Target, an Hpt domain-containing protein from Aminicella lysinilytica: MKDDLMKTLKDAGFDTEGTLERFGGSEEMYEEFLGTFLKDKTFETIKPAFDKNDKEEALNTTHTLKGVSGNLGMTRLYKACCNTVELIRANEFEKARDSYGELEAAYEETCNLIK

Starting design, a 94-residue minibinder: SSEFVQNIDYDDPEFQRQARRMVKNLLKDPDSVEFFLHMLAIAMEENPDFFPFGDAIVYVLEELLKTDELTEEERERAKEMKEKIKEKLKKLRQ

Predicted structure:
Amino acid sequence: MKDDLMKTLKDAGFDTEGTLERFGGSEEMYEEFLGTFLKDKTFETIKPAFDKNDKEEALNTTHTLKGVSGNLGMTRLYKACCNTVELIRANEFEKARDSYGELEAAYEETCNLIK
Amino acid sequence: SSEFVQNIDYDDPEFQRQARRMVKNLLKDPDSVEFFLHMLAIAMEENPDFFPFGDAIVYVLEELLKTDELTEEERERAKEMKEKIKEKLKKLRQ
């Protein structure tokens, strides 16, 4: 990983301090799981679930990404996932579908910061 | 990075302390054990750079399994993940 990755993520708004503590203070484990996140295909399953009008799958896939982003300190992506999950649970499925744009933007920004 | 990981002394009190803190923190937050197992499954399939961390992750899983705070499902999945990692490490070392 880049020598200043933790500073870059912190400056971009990641909760690096809370996340590092979650990994027992190990920057190496945190960085390894960030690398693994780049291989996680969960995001790619979200839009197809919305396209199929599959509320259960849209909830399950978005909730998975919420848990991942929250545990990795990905603040913008986590907030976007929370909003989408809340809308699905509130039976506001069309509003949840409309929220996908912010979800995608947050995901792309997050990936670009880690790469 | 693989040289850095290969230099980890798993009997080092600092490593053991970090591992136990990680276990404690995984047990505090809702769904953190699920997150951990989800990410390990991806790492095992998609991230060849993971394998230098394999023994460290087995240690963390063993410490997690020593607690009584896991659901039965979580315990079974953690046991399965531990064995998968050990098996893959064995194959890579042949």

The site was mostly helical. The target offered a hydrophobic patch (Phe23, Met29, Phe33, Phe37, Val68 and Leu72) bordered by charged residues, including Glu21, Glu28, Glu32, Lys39 and Asp40. The binder laid its third helix across the patch, with its second and fourth helices alongside. All structures and outcomes here were computed, so each verdict reflects a modelled interface rather than an assay.

## Trial 1: F35Y and F50E

Binder Phe35 lay against target Phe23, Val68, Asn71 and Leu72, and binder Phe50 against target Glu32. For the double variant, we'd expect weaker binding than for the starting design.

Tyr35 shifted toward target Thr64 and Gly67 and hydrogen-bonded to His63, while Glu50 held no stable contact. The hydroxyl may have drawn the ring off the hydrophobic patch, or target Glu32 may have repelled the new carboxylate.

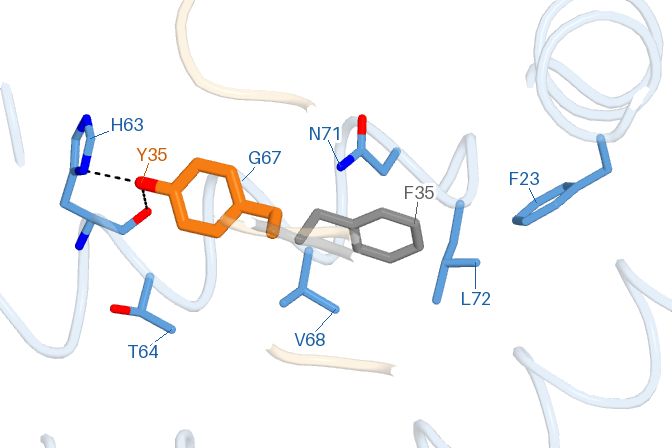
F35Y near target Phe23, His63, Val68 and Leu72, with the old side chain gray, the new one orange and target residues blue. Here and below, any dashes link polar atoms that lie close in one sampled model; only those that persist from model to model count as bonds in the text.

## Trial 2: L40F and F53Y

Binder Leu40 touched target Phe33, and binder Phe53 touched target Glu28 and Glu32. The model estimated that the pair diminished binding.

Both kept their partners, and Tyr53 added a hydrogen bond to target Glu28. The contacts don't explain the loss.

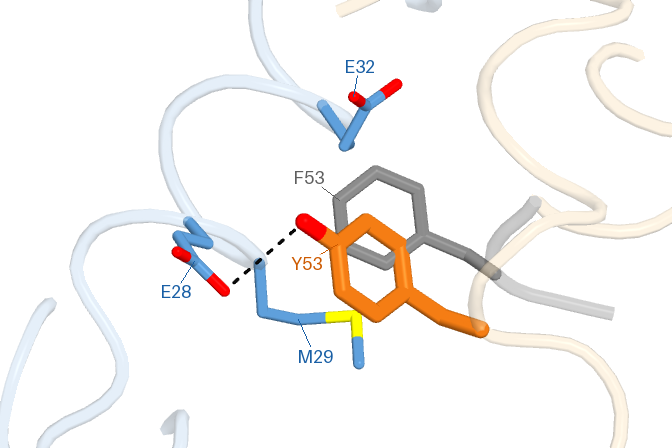
F53Y with target Glu28, Met29 and Glu32.

## Trial 3: H38W and L40F

Binder His38 leaned on target Asp40 and hydrogen-bonded to it, while binder Leu40 met target Phe33. Together, these edits were predicted to be highly detrimental to binding.

The model could not place this binder reliably, so there were no new contacts to interpret. Enlarging two side chains on the central helix may have crowded the interface, but neither can be singled out.

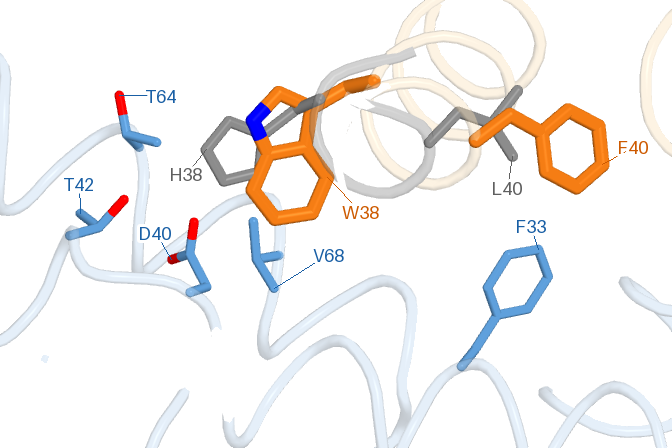
H38W and L40F with target Phe33, Asp40, Thr42, Thr64 and Val68.

## Trial 4: D49G and F50M

Binder Asp49 only grazed target Glu32, while binder Phe50 rested against it. This pair strengthened the predicted interaction, and the variant became the current lead.

Gly49 made no lasting contact, and Met50 stayed against target Glu32. Removing a negative charge near a glutamate could have helped, as could a more flexible side chain at position 50. This trial didn't separate the two.

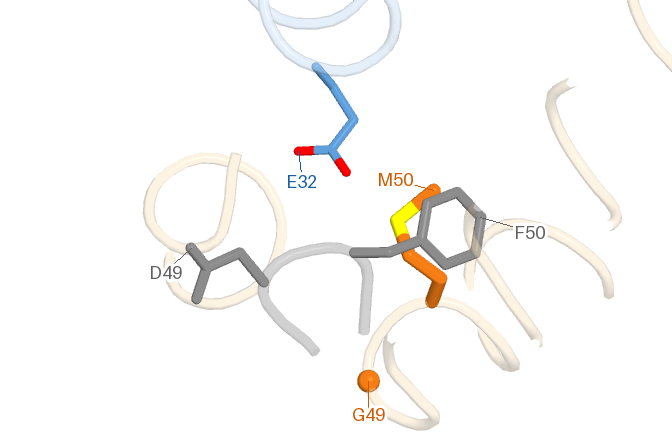
D49G and F50M beside target Glu32.

## Trial 5: F35M

Binder Phe35 still sat among target Phe23, Val68, Asn71 and Leu72. Computed binding strength for F35M seemed level with the current lead's, so Phe35 stayed.

Met35 moved over to target Thr64 and Gly67, and binder Ser32 lost its hydrogen bond to target Asn71. Apparently a nonpolar side chain could find other surface here, and the ring was dispensable.

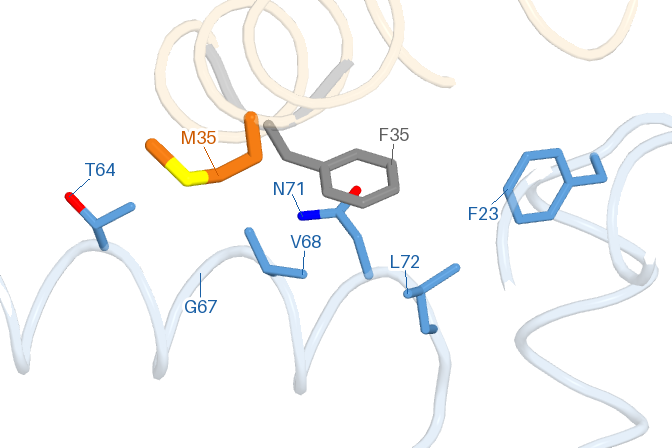
F35M with target Phe23, Thr64, Gly67, Val68, Asn71 and Leu72.

## Trial 6: M22R

Binder Met22 nestled against target Phe23 and Met29. With M22R, predicted affinity fell relative to the current lead.

Arg22 only skimmed those residues, and binder Arg21 lost its salt bridge to target Glu21. A charged group was probably a poor replacement for methionine against such a nonpolar surface.

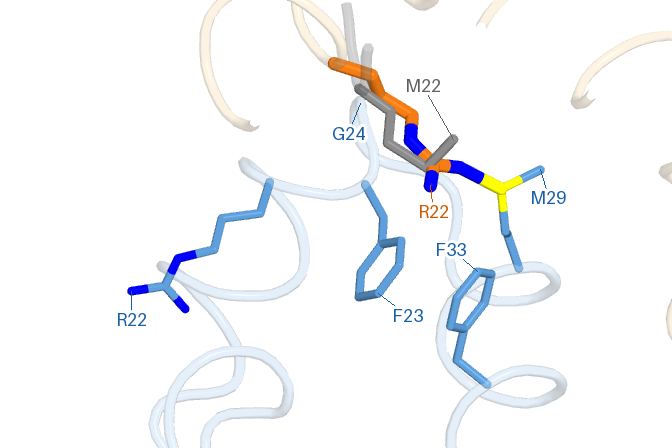
M22R with target Arg22, Phe23, Gly24 and Met29.

## Trial 7: M50H

Binder Met50 lay along target Glu32. For M50H, we'd expect binding on par with the current lead's, and the edit was not kept.

His50 held that contact and added a hydrogen bond to the glutamate. The bond may merely have repaid the cost of stripping water from both partners.

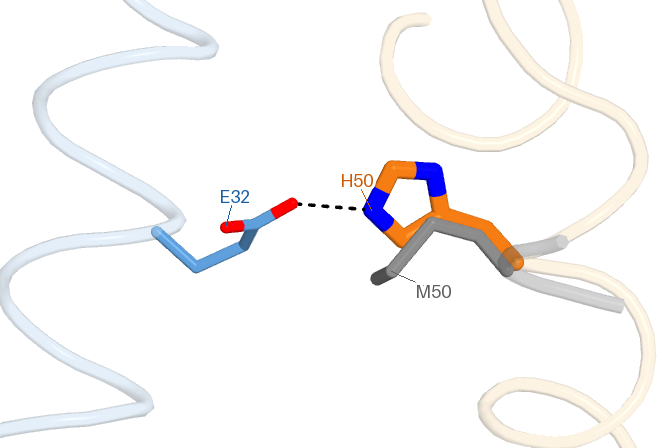
M50H beside target Glu32.

## Trial 8: F4W

In the current lead, Phe4 on the binder's first helix touched target Glu28, Met29 and Glu32. The model estimated that F4W boosted binding, so Trp4 was carried forward alongside Gly49 and Met50.

Trp4 kept the same partners, probably covering more of the methionine and the glutamates' aliphatic stems with its larger ring. Hydrogen bonds also appeared from the binder's Ser2 backbone to target Glu32, and from binder Asn25 to target Glu21.

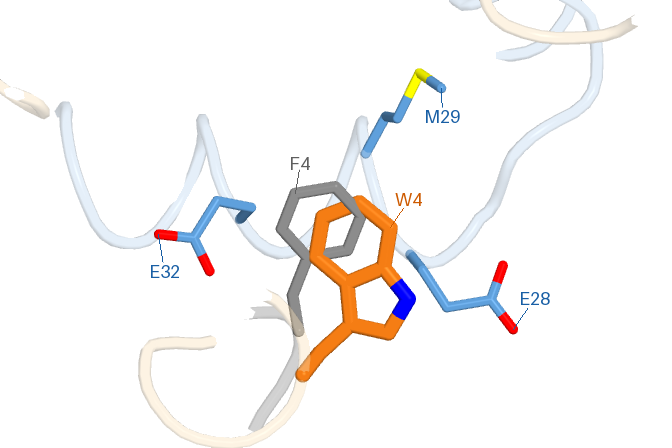
F4W with target Glu28, Met29 and Glu32.

## Trial 9: M50F

This edit restored the original phenylalanine where binder Met50 met target Glu32. It was predicted to be detrimental to binding.

Phe50 reached target Phe33 as well, and binder Asn47 gained hydrogen bonds. However, the backbones of binder Ser1 and Ser2 let go of target Glu32, and Trp4 lost target Glu28. The larger ring may have displaced the binder's N-terminus, which suggests Met50 mattered in its own right, at least in this background.

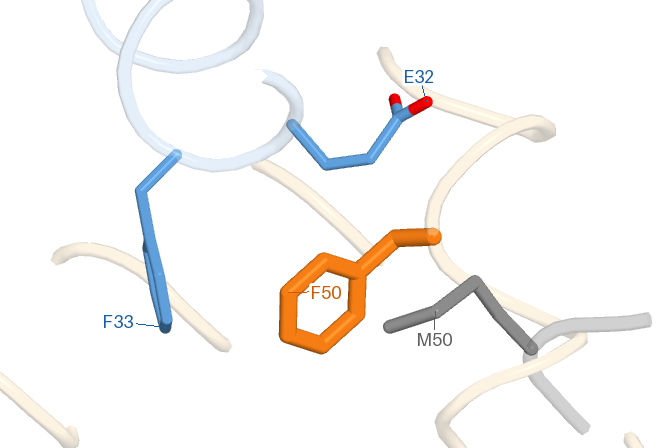
M50F with target Glu32 and Phe33, the old binder superposed on the new pose.

## Trial 10: R21E

Binder Arg21 formed a salt bridge with target Glu21 and touched Gly24. Reversing the charge left the predicted interaction about where it was, and Arg21 stayed.

The new glutamate kept the contact with target Gly24 but not the bridge. That ion pair was probably worth little, as is common where water competes for the charges.

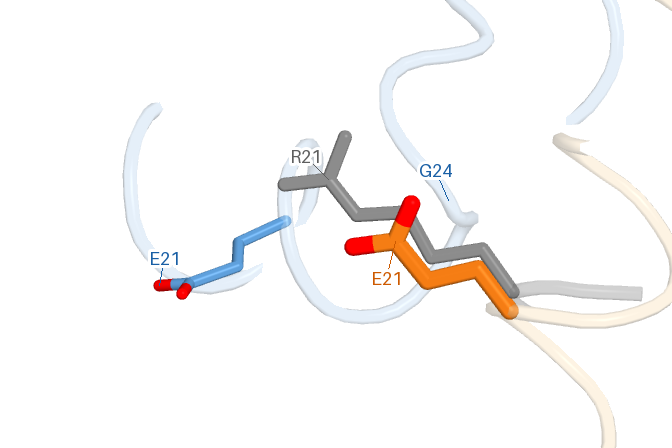
R21E with target Glu21 and Gly24.

## Trial 11: L26P and F53Y

Binder Leu26 had no regular target contact, while binder Phe53 by now lay against target Met29 and Phe33. Modelled binding strength for the pair seemed far lower than for the current lead.

Pro26 also stayed clear of the target. Tyr53 lost target Phe33, and binder Phe15 lost target Met29. Proline may have distorted the second helix, but Tyr53 appeared in both this setback and trial 2, so either edit could be responsible.

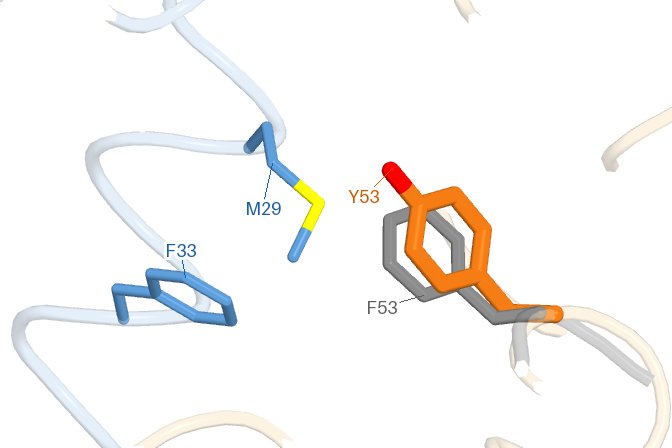
F53Y with target Met29 and Phe33.

## Trial 12: I42Y

Binder Ile42 fitted against target Thr36, Lys39 and Asp40. With I42Y, predicted affinity fell sharply.

Tyr42 left target Thr36 and reached Lys41, hydrogen-bonding to its backbone, while the binder's N-terminal bonds to target Glu32 disappeared. The ring was probably too long for this spot and shifted the whole binder.

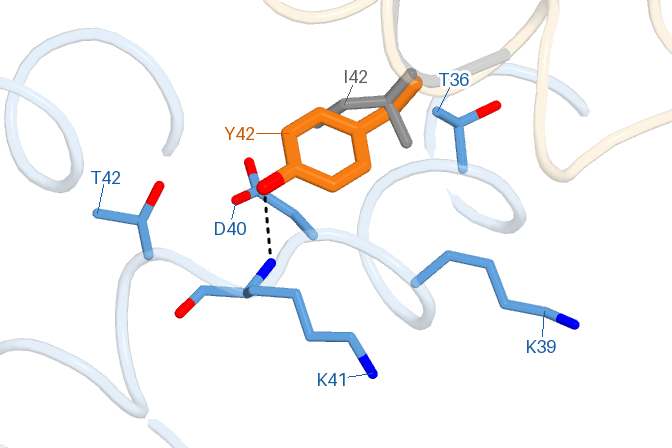
I42Y with target Thr36, Lys39, Asp40 and Lys41.

## Trial 13: M39W

Binder Met39 sat at the heart of the interface, among target Phe33, Thr36, Phe37 and Val68. For M39W, we'd expect much weaker binding than for the current lead.

Trp39 kept these partners and added target Leu72, but binder Trp4 lost target Met29 and the N-terminal hydrogen bonds broke. The rigid indole likely acted as a wedge where methionine could bend to fit.

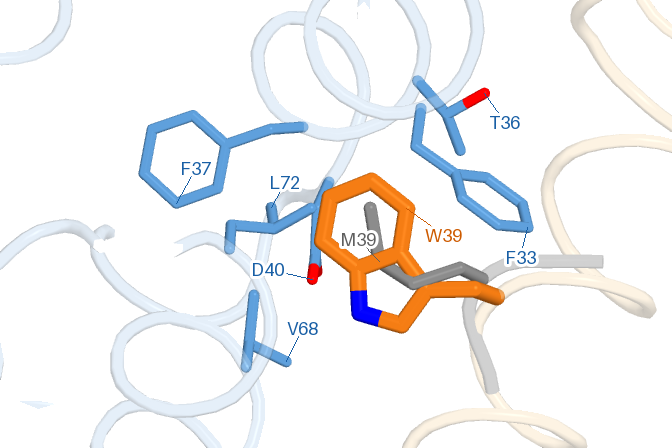
M39W with target Phe33, Thr36, Phe37, Val68 and Leu72.

## Trial 14: A19I

Binder Ala19 just brushed target Met29. The model estimated that A19I diminished binding.

Ile19 found no consistent partner. Binder Asp29 gained a salt bridge to target Arg22, but the N-terminus again released target Glu32. The branched side chain may have disturbed the arrangement of the binder's own helices.

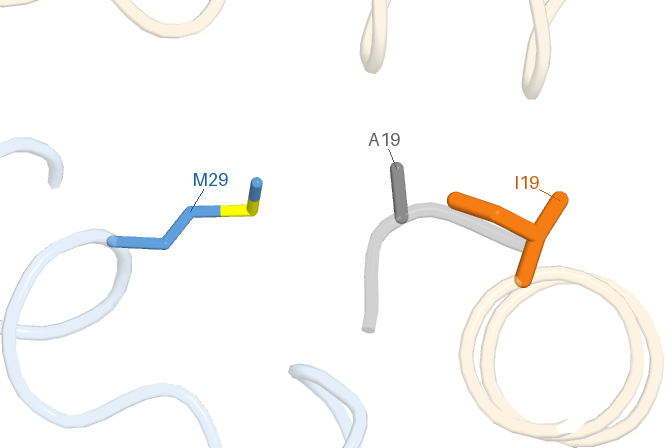
A19I near target Met29.

## Trial 15: F35V and L40N

Binder Phe35 covered target Phe23, Val68, Asn71 and Leu72, while binder Leu40 now only grazed target Phe33. The pair was predicted to be neutral for binding and was not adopted.

Val35 touched target Gly67, Val68 and Asn71, and Asn40 remained at the fringe of target Phe33. As in trial 5, position 35 seemed to manage without a ring, though the two edits could have offset each other.

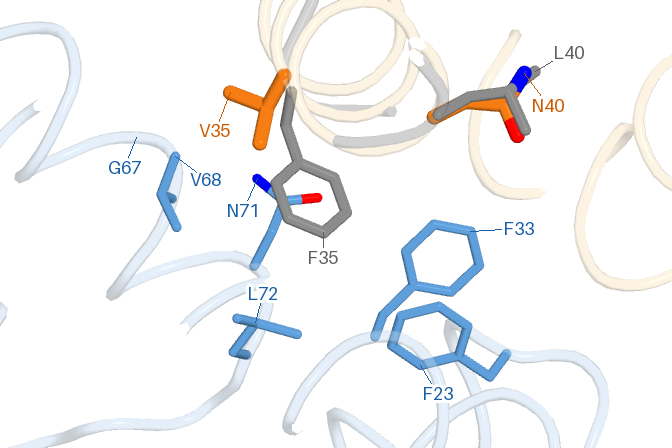
F35V and L40N with target Phe23, Phe33, Gly67, Val68, Asn71 and Leu72.

## Trial 16: L40R

This time binder Leu40, with its marginal contact to target Phe33, was changed alone. The edit weakened the predicted interaction.

Arg40 did not engage the target, and the binder's Met50 and Phe53 lost target Glu32 and Phe33, respectively. Since asparagine had been tolerated, length or charge was a likelier problem than polarity alone.

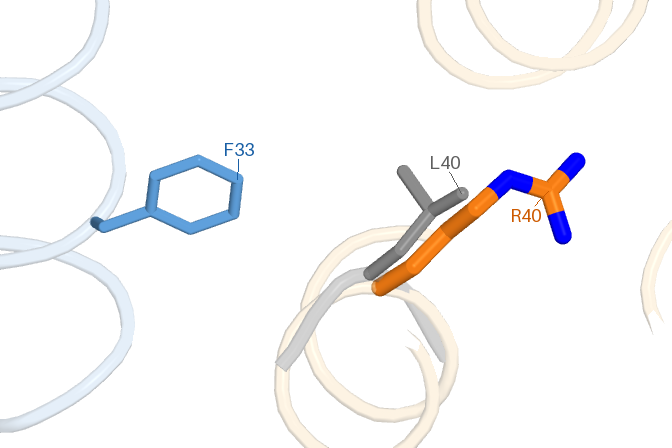
L40R near target Phe33.

## Trial 17: S2Y and M22E

Binder Ser2 hydrogen-bonded through its backbone to target Glu32, and binder Met22 touched target Phe23 and Met29. Computed binding strength for the pair seemed far below the current lead's.

Tyr2 lost its hold, Glu22 made only glancing contact with target Arg22, and binder Trp4 came away from target Glu28 and Met29. This fit the idea from trial 6 that charge is unwelcome at position 22, although S2Y may have contributed.

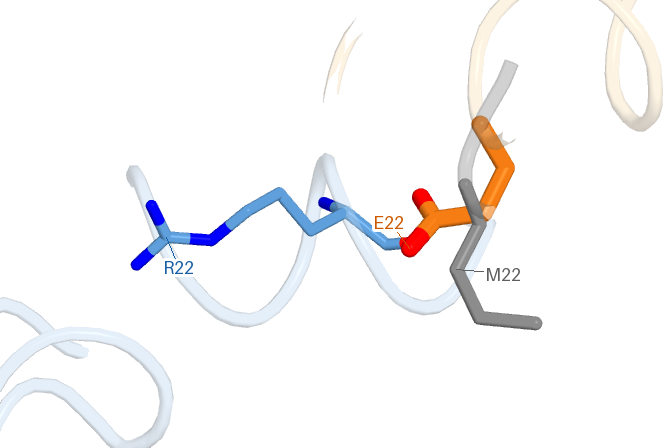
M22E near target Arg22, the old binder superposed on the new pose.

## Trial 18: S1N and I42V

Binder Ser1 made a backbone hydrogen bond to target Glu32, and binder Ile42 met target Thr36, Lys39 and Asp40. Predicted affinity for this variant stayed level, leaving the current lead in place.

Asn1 and Val42 preserved those contacts. A backbone bond need not depend on the side chain, and valine presumably retained enough of isoleucine's compact, branched shape.

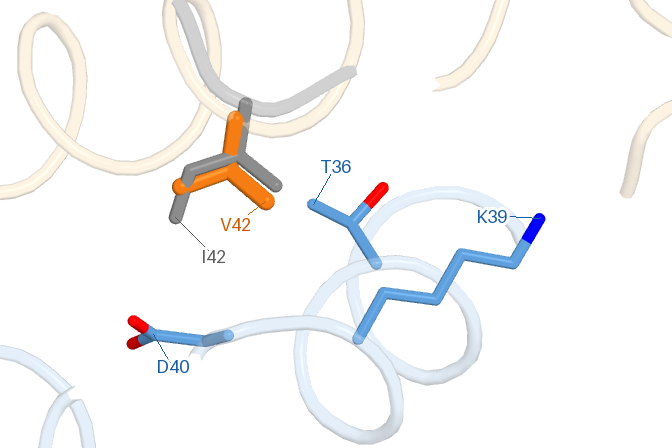
I42V with target Thr36, Lys39 and Asp40.

## What the predictions favor

The best design carried F4W, D49G and F50M. Its interface was modelled with confidence, and it was predicted to bind far better than the starting design.

Final sequence: SSEWVQNIDYDDPEFQRQARRMVKNLLKDPDSVEFFLHMLAIAMEENPGMFPFGDAIVYVLEELLKTDELTEEERERAKEMKEKIKEKLKKLRQ

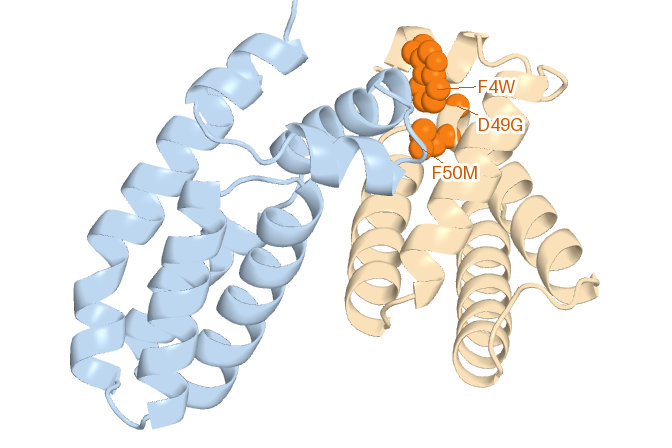
The final complex, with the target pale blue, the binder pale orange and the side chains that differ from the start as orange spheres.

The predictions favor nonpolar side chains that fit the target's patch without crowding it. On the binder, that means flexible Met39 against target Phe33, Phe37 and Val68, Met22 against target Phe23 and Met29, and compact isoleucine or valine at position 42. Position 35 accepted phenylalanine, methionine or, in a paired edit, valine. Phe53 and His38 are sensible to retain, though neither was changed alone.

Extra bulk paid off at binder position 4, where tryptophan covered target Glu28, Met29 and Glu32. Around that same Glu32, the model favored methionine or histidine at position 50, in designs carrying Gly49. The binder's N-terminal backbone bonds to this glutamate vanished in many weaker variants.

The edits to avoid are large rings at binder positions 39 and 42, isoleucine at 19, charge at 22 and arginine at 40. New hydrogen bonds or salt bridges were no guarantee of better predicted binding, and shape seemed to matter more.